Side-chain swaps in a nanobody against a prophage damage-inducible protein

The surface of the prophage damage-inducible protein covered by this nanobody combined helix, strand and loop, with nonpolar side chains set among charged ones. Nothing was measured at the bench: all structures and outcomes here were computed.

Target sequence, possibly a single domain: MKVELTIDRTKKLPDGAVPALEKELLKRLNNQYENCSLIIRRAGSDGLSVFGGDKDDKKQIEKDPSGNLGKR

Starting nanobody: QVQLVETGGGLVQAGGSLRLSCVASGGSSIILEMGWFRQAPGKERDFVAGINTLVGFTYYQDSVKGRFTISRDNAKNTVYLQMNSLKPEDTAVYYCKARAISLRPRPTLYDVWGRGTLVTVSS

This is the structural model for those sequences.
């Protein structure tokens, strides 16, 4: 199973935040899934995609500047 | 799915302080972020402050920087909003929001909202 987490490119993150998040999130995923890999990328929106298993577990975070923590 | 409960709202005079709490419970989700939004009567819900609950970095709307502080207690799945130097324009219903990953049957990203807690700042 491969998991991709995307973080909106407009969200400001301190240096080292992405590697730290990747390490913690992968640890939590590996408690639940065998042979799980994780990639975190900056992209046009926040999102989650799952590959190498069942199709279409991906859900798009609703974009709303007043109601969305992961987007401006 | 995770459930969020806000507490700590109330009536306070301008210049005063309040501390809001948001407790996350239920589900086997990984909580990525938690934060606070507010909605004044007749206005849209606006972002106030947020925190990444895995690594701890924080974000603030410009109008609250220096007055409000968001913090976390991961052992209790709780996020706090310390509100100092309150102004009448801070009057609103304050909502907690979380962004989380549901782990079963497959990883799924979702958002959840609390019921809100009213903050009234009198002049």
């Amino acid at each position: 199973m491969k998991v991709e987490l995307t973080i909106d490119r407009t969200k400001k993150l301190p240096d080292g935040a992405v590697p730290a998040l990747e390490k913690e999130l992968l640890k939590r995923l590996n408690n639940q899934y065998e042979n799980c890999s994780l990639i975190i990328r900056r992209a046009g929106s926040d999102g989650l995609s799952v590959f190498g298993g069942d199709k279409d577990d991906k859900k798009q975070i609703e974009k709303d500047p007043s109601g969305n923590l992961g987007k401006r | 799915q995770v459930q969020l409960v806000e507490t700590g709202g109330g009536l306070v005079q301008a210049g005063g302080s309040l501390r809001l709490s948001c407790v996350a419970s239920g589900g086997s989700s990984i909580i990525l972020e938690m934060g606070w939004f507010r909605q004044a009567p007749g206005k849209e819900r606006d972002f106030v402050a947020g925190i990444n609950t895995l690594v701890g970095f924080t974000y603030y709307q410009d109008s609250v920087k220096g007055r409000f502080t968001i913090s976390r207690d991961n052992a209790k799945n709780t996020v706090y909003l310390q509100m100092n130097s309150l102004k009448p324009e801070d009057t609103a219903v304050y909502y907690c929001k979380a962004r989380a990953i549901s782990l079963r049957p497959r990883p799924t990203l979702y958002d959840v909202w609390g019921r809100g807690t009213l903050v009234t700042v009198s002049s």

Residues are numbered sequentially along each chain, without an antibody scheme. Initially, the binder's CDR1 loop lay against target Leu25, Arg28 and Leu29, CDR2 covered the stretch from target Leu13 to Glu24, and CDR3 reached across target Tyr33, Asp46, Leu48 and Val50. Every swap was made in the binder, and each variant was built from and compared with the current lead, the best design up to that point.

(1) Binding under Glu33→Asp/Pro107→Lys was predicted to be severely impaired. Glu33 in CDR1 had formed a salt bridge with target Lys11, while Pro107 in CDR3 had rested against target Met1, Tyr33 and Val50. The variant could not be placed reliably on the target. A flexible, charged lysine plausibly suited that nonpolar patch poorly, although either swap could have contributed.

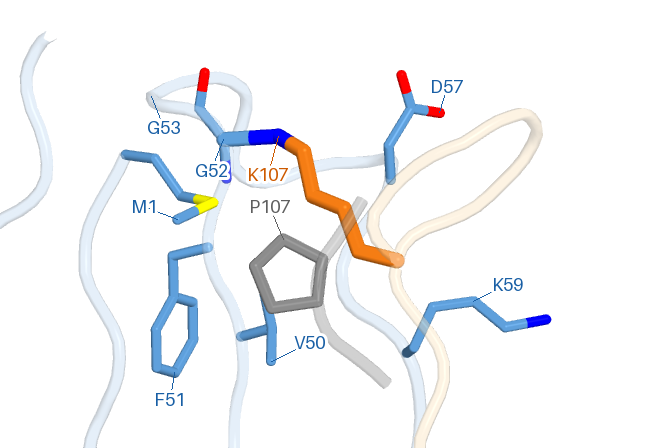
Pro107→Lys near target Met1 and Val50, with the old side chain gray, the new one orange and target residues blue. Throughout, dashed lines are the polar contacts of just the one model drawn; a bond that most other predictions lack is treated as absent in the text.

(2) The likely effect of Glu33→Asp/Arg106→Asn was that binding became neither stronger nor weaker. The shorter Asp33 lost the bridge to target Lys11 but also escaped the like charge of target Asp46. Asn106 in CDR3 gave up arginine's bridge to target Asp54 and only grazed the surface. Neither bridge appeared essential, and the tolerance of Asp33 here cast suspicion on Lys107 in variant 1.

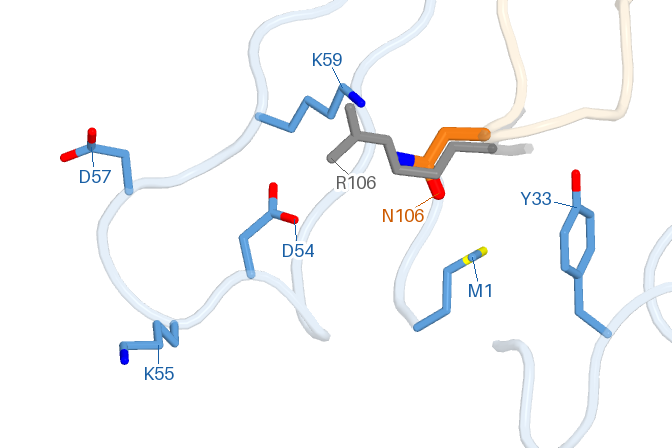
Arg106→Asn beside target Tyr33 and Asp54.

(3) For Gly35→Val/Leu109→Met, the computed trend in binding was flat. Gly35 in CDR1 had only brushed target Leu69, and valine made no lasting contact. In CDR3, Met109 kept leucine's contacts with target Gly47 and Leu48, exchanging Ile61 for Asp46, as seemed reasonable for a nonpolar side chain of similar size. The starting design remained the current lead.

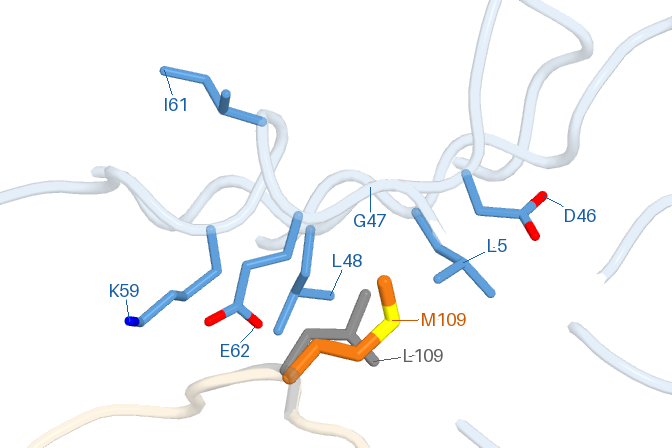
Leu109→Met near target Asp46, Gly47 and Leu48.

(4) The predicted effect of Ala98→Met/Pro107→Gly on binding was strongly negative. No dependable model of the complex emerged. Ala98 in CDR3 had scarcely met the target, whereas Pro107 had covered target Met1, Tyr33 and Val50. Glycine would remove both that covering and proline's backbone restraint, though the added bulk at position 98 might also have disturbed the loop.

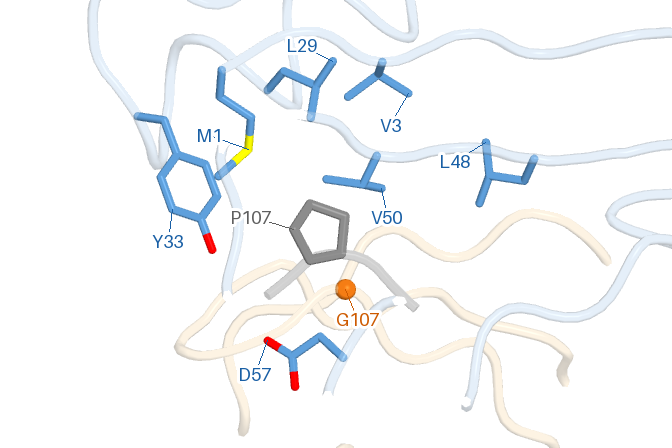
Pro107→Gly near target Met1, Tyr33 and Val50.

(5) Carrying Arg104→Lys/Pro105→Leu, the binder was predicted to bind better than the current lead, and replaced it. Both old CDR3 residues had merely skimmed target Tyr33. Lys104 now formed a backbone hydrogen bond to it, while Leu105 stayed peripheral. The binder shifted, settling Leu103 against that tyrosine and losing contacts with target Lys59 and Ile61. Removing the proline may have let the loop reseat, but the swaps were not separated.

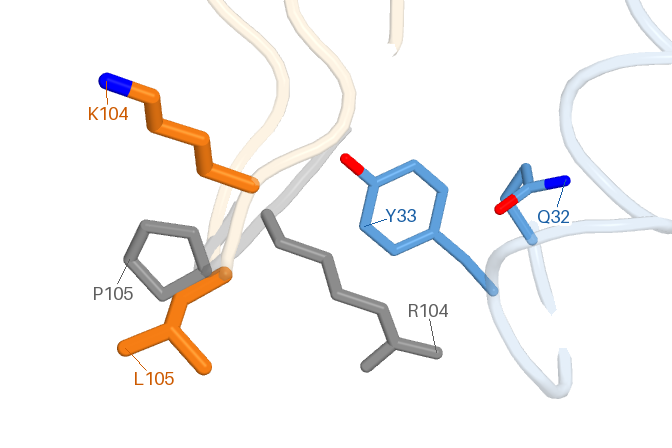
Arg104→Lys/Pro105→Leu beside target Gln32 and Tyr33.

(6) In models of the complex, the Arg99→Leu/Leu109→Ala variant bound far less favorably than the current lead. Arg99 in CDR3 had paired with target Asp46, and Leu109 had lain against target Gly47 and Leu48. No credible arrangement was found for the variant. Leucine offers a carboxylate no polar partner and alanine has little reach, so two neighboring supports were probably removed together.

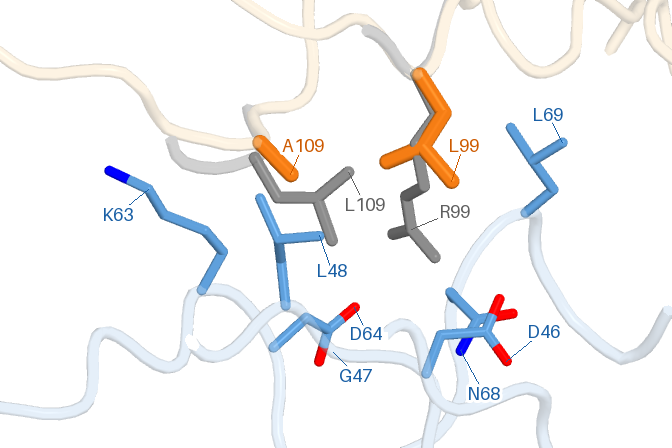
Arg99→Leu/Leu109→Ala overlaid on the earlier pose, near target Asp46, Gly47 and Leu48.

(7) Binding under Arg99→Tyr/Leu103→Arg was predicted to be badly impaired, and the binder's position became uncertain. The swaps removed the bridge to target Asp46 and the CDR3 leucine that had nestled against target Gln32 and Tyr33. A rigid ring at position 99 may have fitted poorly, as may a charge on that partly aromatic surface.

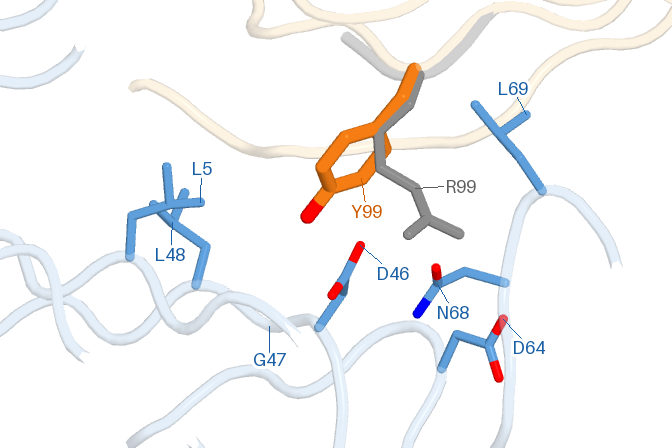
Arg99→Tyr overlaid on the earlier pose, near target Asp46 and Leu48.

(8) The likely effect of Tyr59→Ile/Leu105→Ile was to leave binding much as it was. Tyr59 in CDR2 had lightly touched target Lys11, Lys12 and Leu13, and isoleucine brushed only Lys12. Position 105 stayed at the fringe near target Tyr33. With little contact to lose, both sites seemed permissive, and the current lead stood.

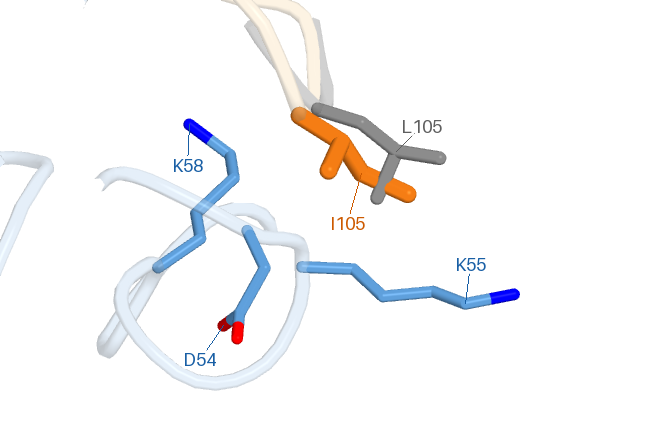
Leu105→Ile near target Asp54 and Lys55, with the old binder overlaid on the new pose.

(9) For Leu32→Ile/Leu109→Phe, the computed trend in binding was downward. Ile32 in CDR1 kept leucine's contact with target Leu25, and Phe109 added target Leu5 and Asp46 to Gly47 and Leu48. These contacts did not explain the decline. An awkward fit of the ring or of the branched isoleucine was possible, and wider contact evidently guaranteed no gain.

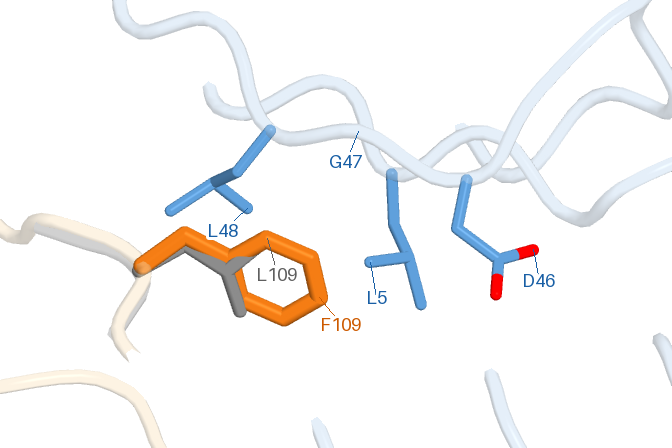
Leu109→Phe near target Leu5, Gly47 and Leu48, with the old binder overlaid on the new pose.

(10) The predicted effect of Leu103→Gln/Arg106→Gly on binding was heavily negative. Leu103 had lain on target Gln32 and Tyr33, and Arg106, in the current lead, had leaned on target Val50 and hydrogen-bonded to its backbone. The variant found no convincing position. As in variant 7, a polar replacement at position 103 was suspect, although glycine could also have loosened the loop.

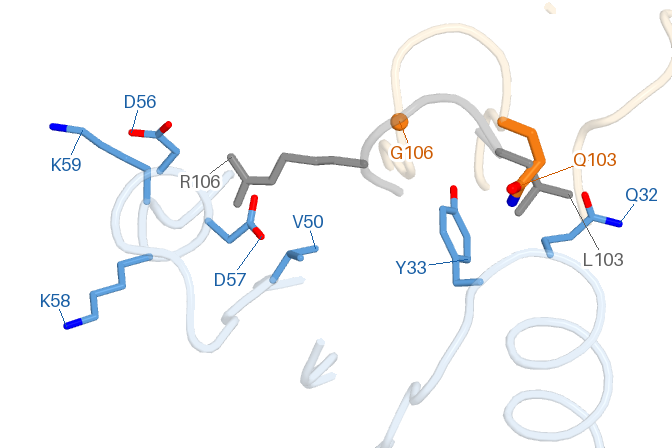
Leu103→Gln/Arg106→Gly overlaid on the earlier pose, near target Gln32, Tyr33 and Val50.

(11) Carrying Tyr59→Trp/Thr108→Tyr, the binder was expected to bind like the current lead. The larger Trp59 lay against target Lys11 and hydrogen-bonded to the backbone of target Lys12, while Tyr108 in CDR3, like threonine, hardly reached target Leu48. The new contacts brought no net benefit, perhaps because they lay at the rim, and neither swap was kept.

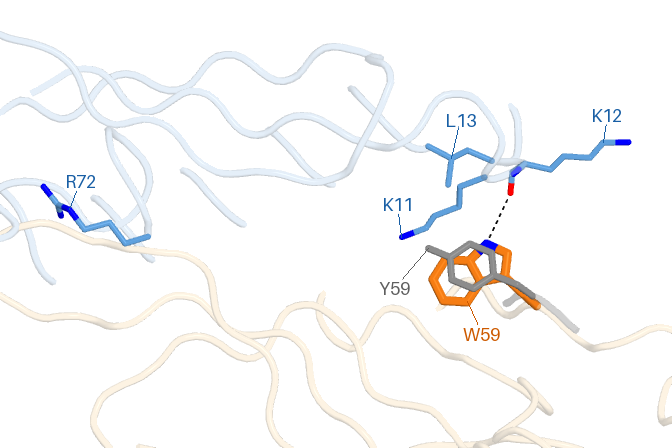
Tyr59→Trp beside target Lys11, Lys12 and Leu13.

(12) In models of the complex, the Ser102→Thr/Leu109→Ala variant bound much less favorably than the current lead. No trustworthy placement was obtained. Ser102 in CDR3 had only grazed target Tyr33, so lost coverage of target Gly47 and Leu48 seemed the likelier cause. This agreed with variant 6, though Ala109 was never examined alone.

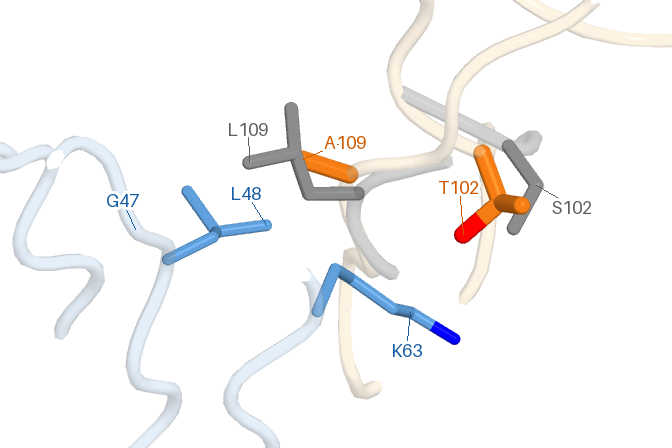
Ser102→Thr/Leu109→Ala overlaid on the earlier pose, near target Gly47 and Leu48.

(13) Binding under Glu33→Gln/Leu109→Met was predicted to be greatly impaired, with no reliable model of the complex. Glutamine removed the charge that had paired with target Lys11, and methionine altered the side chain on target Gly47 and Leu48. Yet losing that bridge had been tolerated in variant 2, and Met109 in variant 3, both before CDR3 shifted. The contacts left this result unexplained.

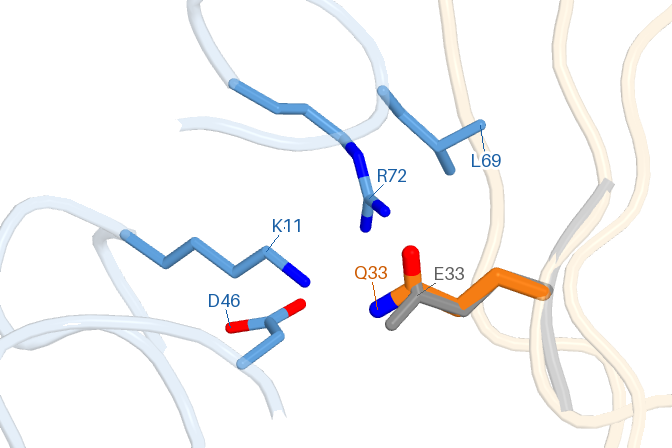
Glu33→Gln overlaid on the earlier pose, near target Lys11 and Asp46.

(14) The likely effect of Asn52→Tyr/Leu54→Pro was that binding became stronger, and this variant became the current lead. Asn52 in CDR2 had scarcely reached target Leu21, but tyrosine fitted among target Ile7, Lys11, Leu13 and Leu21 and hydrogen-bonded to Lys11. Pro54 kept target Leu21 while giving up leucine's contacts with Glu24, Leu25 and Arg28. A ring with a polar tip appeared well matched to a nonpolar hollow edged by lysine.

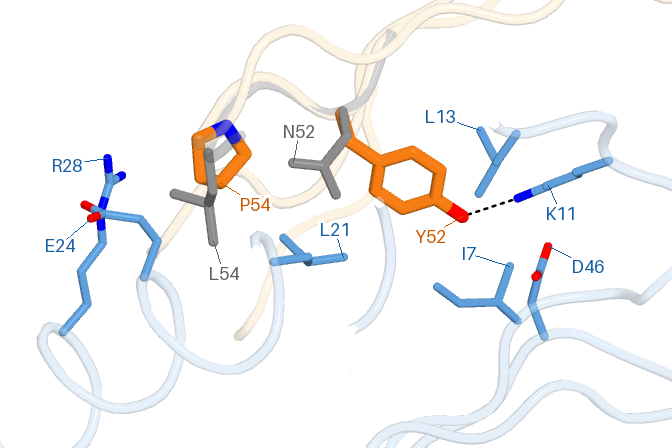
Asn52→Tyr/Leu54→Pro near target Ile7, Lys11, Leu13 and Leu21, with the old binder overlaid on the new pose.

(15) For Glu33→Thr/Arg99→Gln, the computed trend in binding was upward, and both swaps were carried forward. Glu33 had bridged to target Lys11 while lying near target Asp46, and Arg99 had done the reverse, so each attraction came with a repulsion. Thr33 made no persistent contact, and Gln99 hydrogen-bonded to Asp46. Removing both charges together probably relieved the repulsions while preserving a partner for the aspartate.

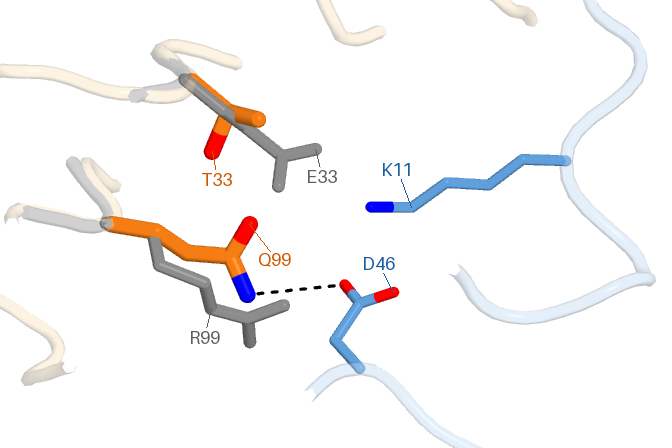
Glu33→Thr/Arg99→Gln beside target Lys11 and Asp46.

(16) The predicted effect of Pro54→Leu/Lys104→Arg on binding was neutral, and the current lead was retained. Both swaps restored starting residues. Leu54 touched target Leu21, Glu24 and Leu25, where proline had touched Leu21 and Arg28, and Arg104 kept the backbone hydrogen bond to target Tyr33. This pointed indirectly to Tyr52 and Leu105 as the more useful halves of the earlier pairs.

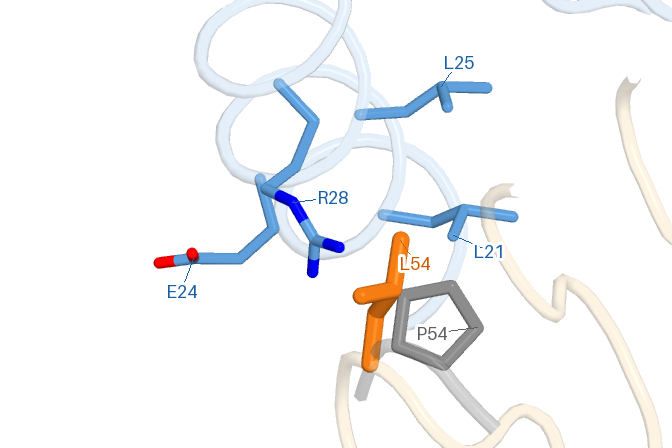
Pro54→Leu against target Leu21, Glu24, Leu25 and Arg28.

(17) Carrying Gln99→Lys/Arg106→Pro, the binder was predicted to bind far worse than the current lead. Lys99 turned the hydrogen bond with target Asp46 into a salt bridge, and Pro106 still met target Val50. However, the binder moved, and its Tyr52 lost hold of target Lys11. A positive charge restored near that lysine, or a newly constrained CDR3 backbone, could have caused the displacement.

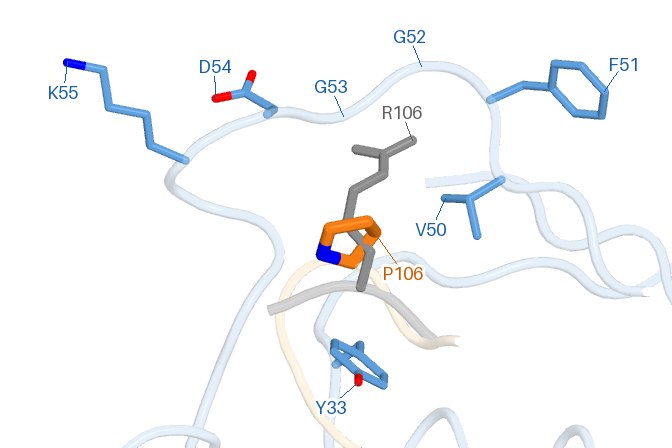
Arg106→Pro near target Tyr33, Val50 and Asp54.

(18) In models of the complex, the Phe57→Leu/Arg106→Asp variant bound far less favorably than the current lead. Phe57 in CDR2 had covered target Pro14, Ala17 and Ala20, whereas leucine only skimmed the first two. Asp106 still touched target Val50, but the binder shifted and shed contacts with target Leu13, Leu25 and Arg28. Both the missing ring and an acid placed near target Asp54 were plausible causes.

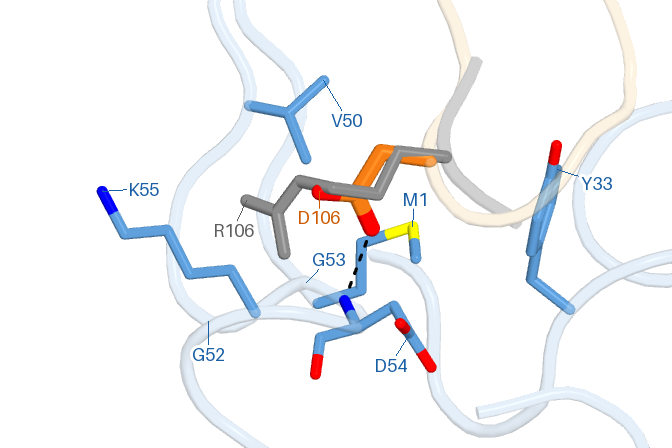
Arg106→Asp near target Val50 and Asp54.

(19) Binding under Tyr52→Phe/Thr108→Ile was predicted to be sharply impaired, leaving no well-defined complex. Phenylalanine kept the ring but lacked the hydroxyl available to bond with target Lys11. Thr108 had hardly touched target Leu48, and its position had accepted tyrosine in variant 11. The hydroxyl of Tyr52 was therefore the likelier loss, though isoleucine could not be excluded.

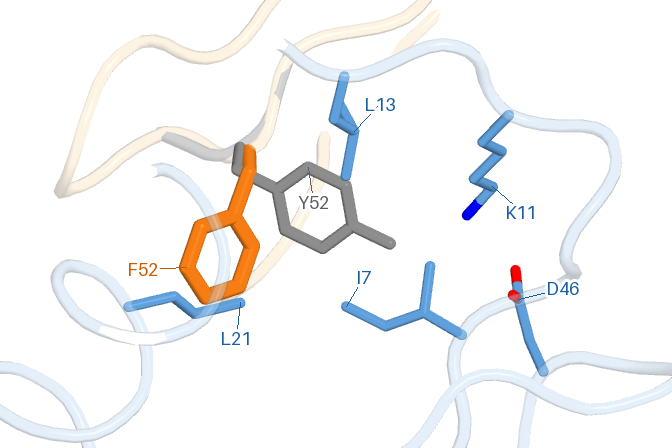
Tyr52→Phe overlaid on the earlier pose, near target Ile7, Lys11, Leu13 and Leu21.

The best design overall was variant 15, carrying Glu33→Thr/Asn52→Tyr/Leu54→Pro/Arg99→Gln/Arg104→Lys/Pro105→Leu. It was predicted to bind far better than the starting nanobody, through a confidently modelled interface.

Final sequence: QVQLVETGGGLVQAGGSLRLSCVASGGSSIILTMGWFRQAPGKERDFVAGIYTPVGFTYYQDSVKGRFTISRDNAKNTVYLQMNSLKPEDTAVYYCKAQAISLKLRPTLYDVWGRGTLVTVSS

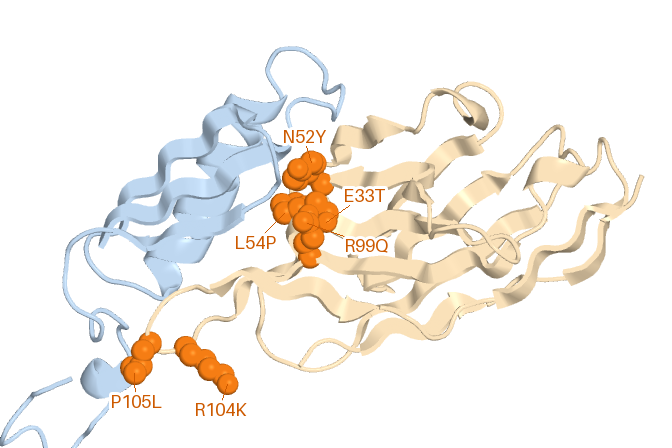
The whole final complex, with the target pale blue, the binder pale orange and side chains that differ from the start as orange spheres.

Since every variant changed two residues, preferences at single positions remained inferences. On the target's helical side, the predictions favored binder Tyr52, with its ring among target Ile7, Leu13 and Leu21 and a hydrogen bond to Lys11, and binder Phe57 over target Pro14, Ala17 and Ala20. Nonpolar binder residues Ile30, Leu32, Val55 and Ile101 completed the cover around target Leu21 and Leu25. Near target Lys11 and Asp46, the favored binder pair was uncharged and polar, Thr33 with Gln99.

Along the binder's CDR3, the predictions favored leucine at 103 against target Gln32 and Tyr33, a backbone hydrogen bond from 104 to that tyrosine, proline at 107 over target Met1, Tyr33 and Val50, and leucine at 109 on target Gly47 and Leu48. Binder positions 54, 59 and 104 allowed some latitude, as did 105 between leucine and isoleucine. The predictions argued against removing the hydroxyl at 52 or the ring at 57, placing lysine, leucine or tyrosine at 99, making 103 polar, putting glycine, proline or aspartate at 106, replacing Pro107, or moving far from leucine's size at 109.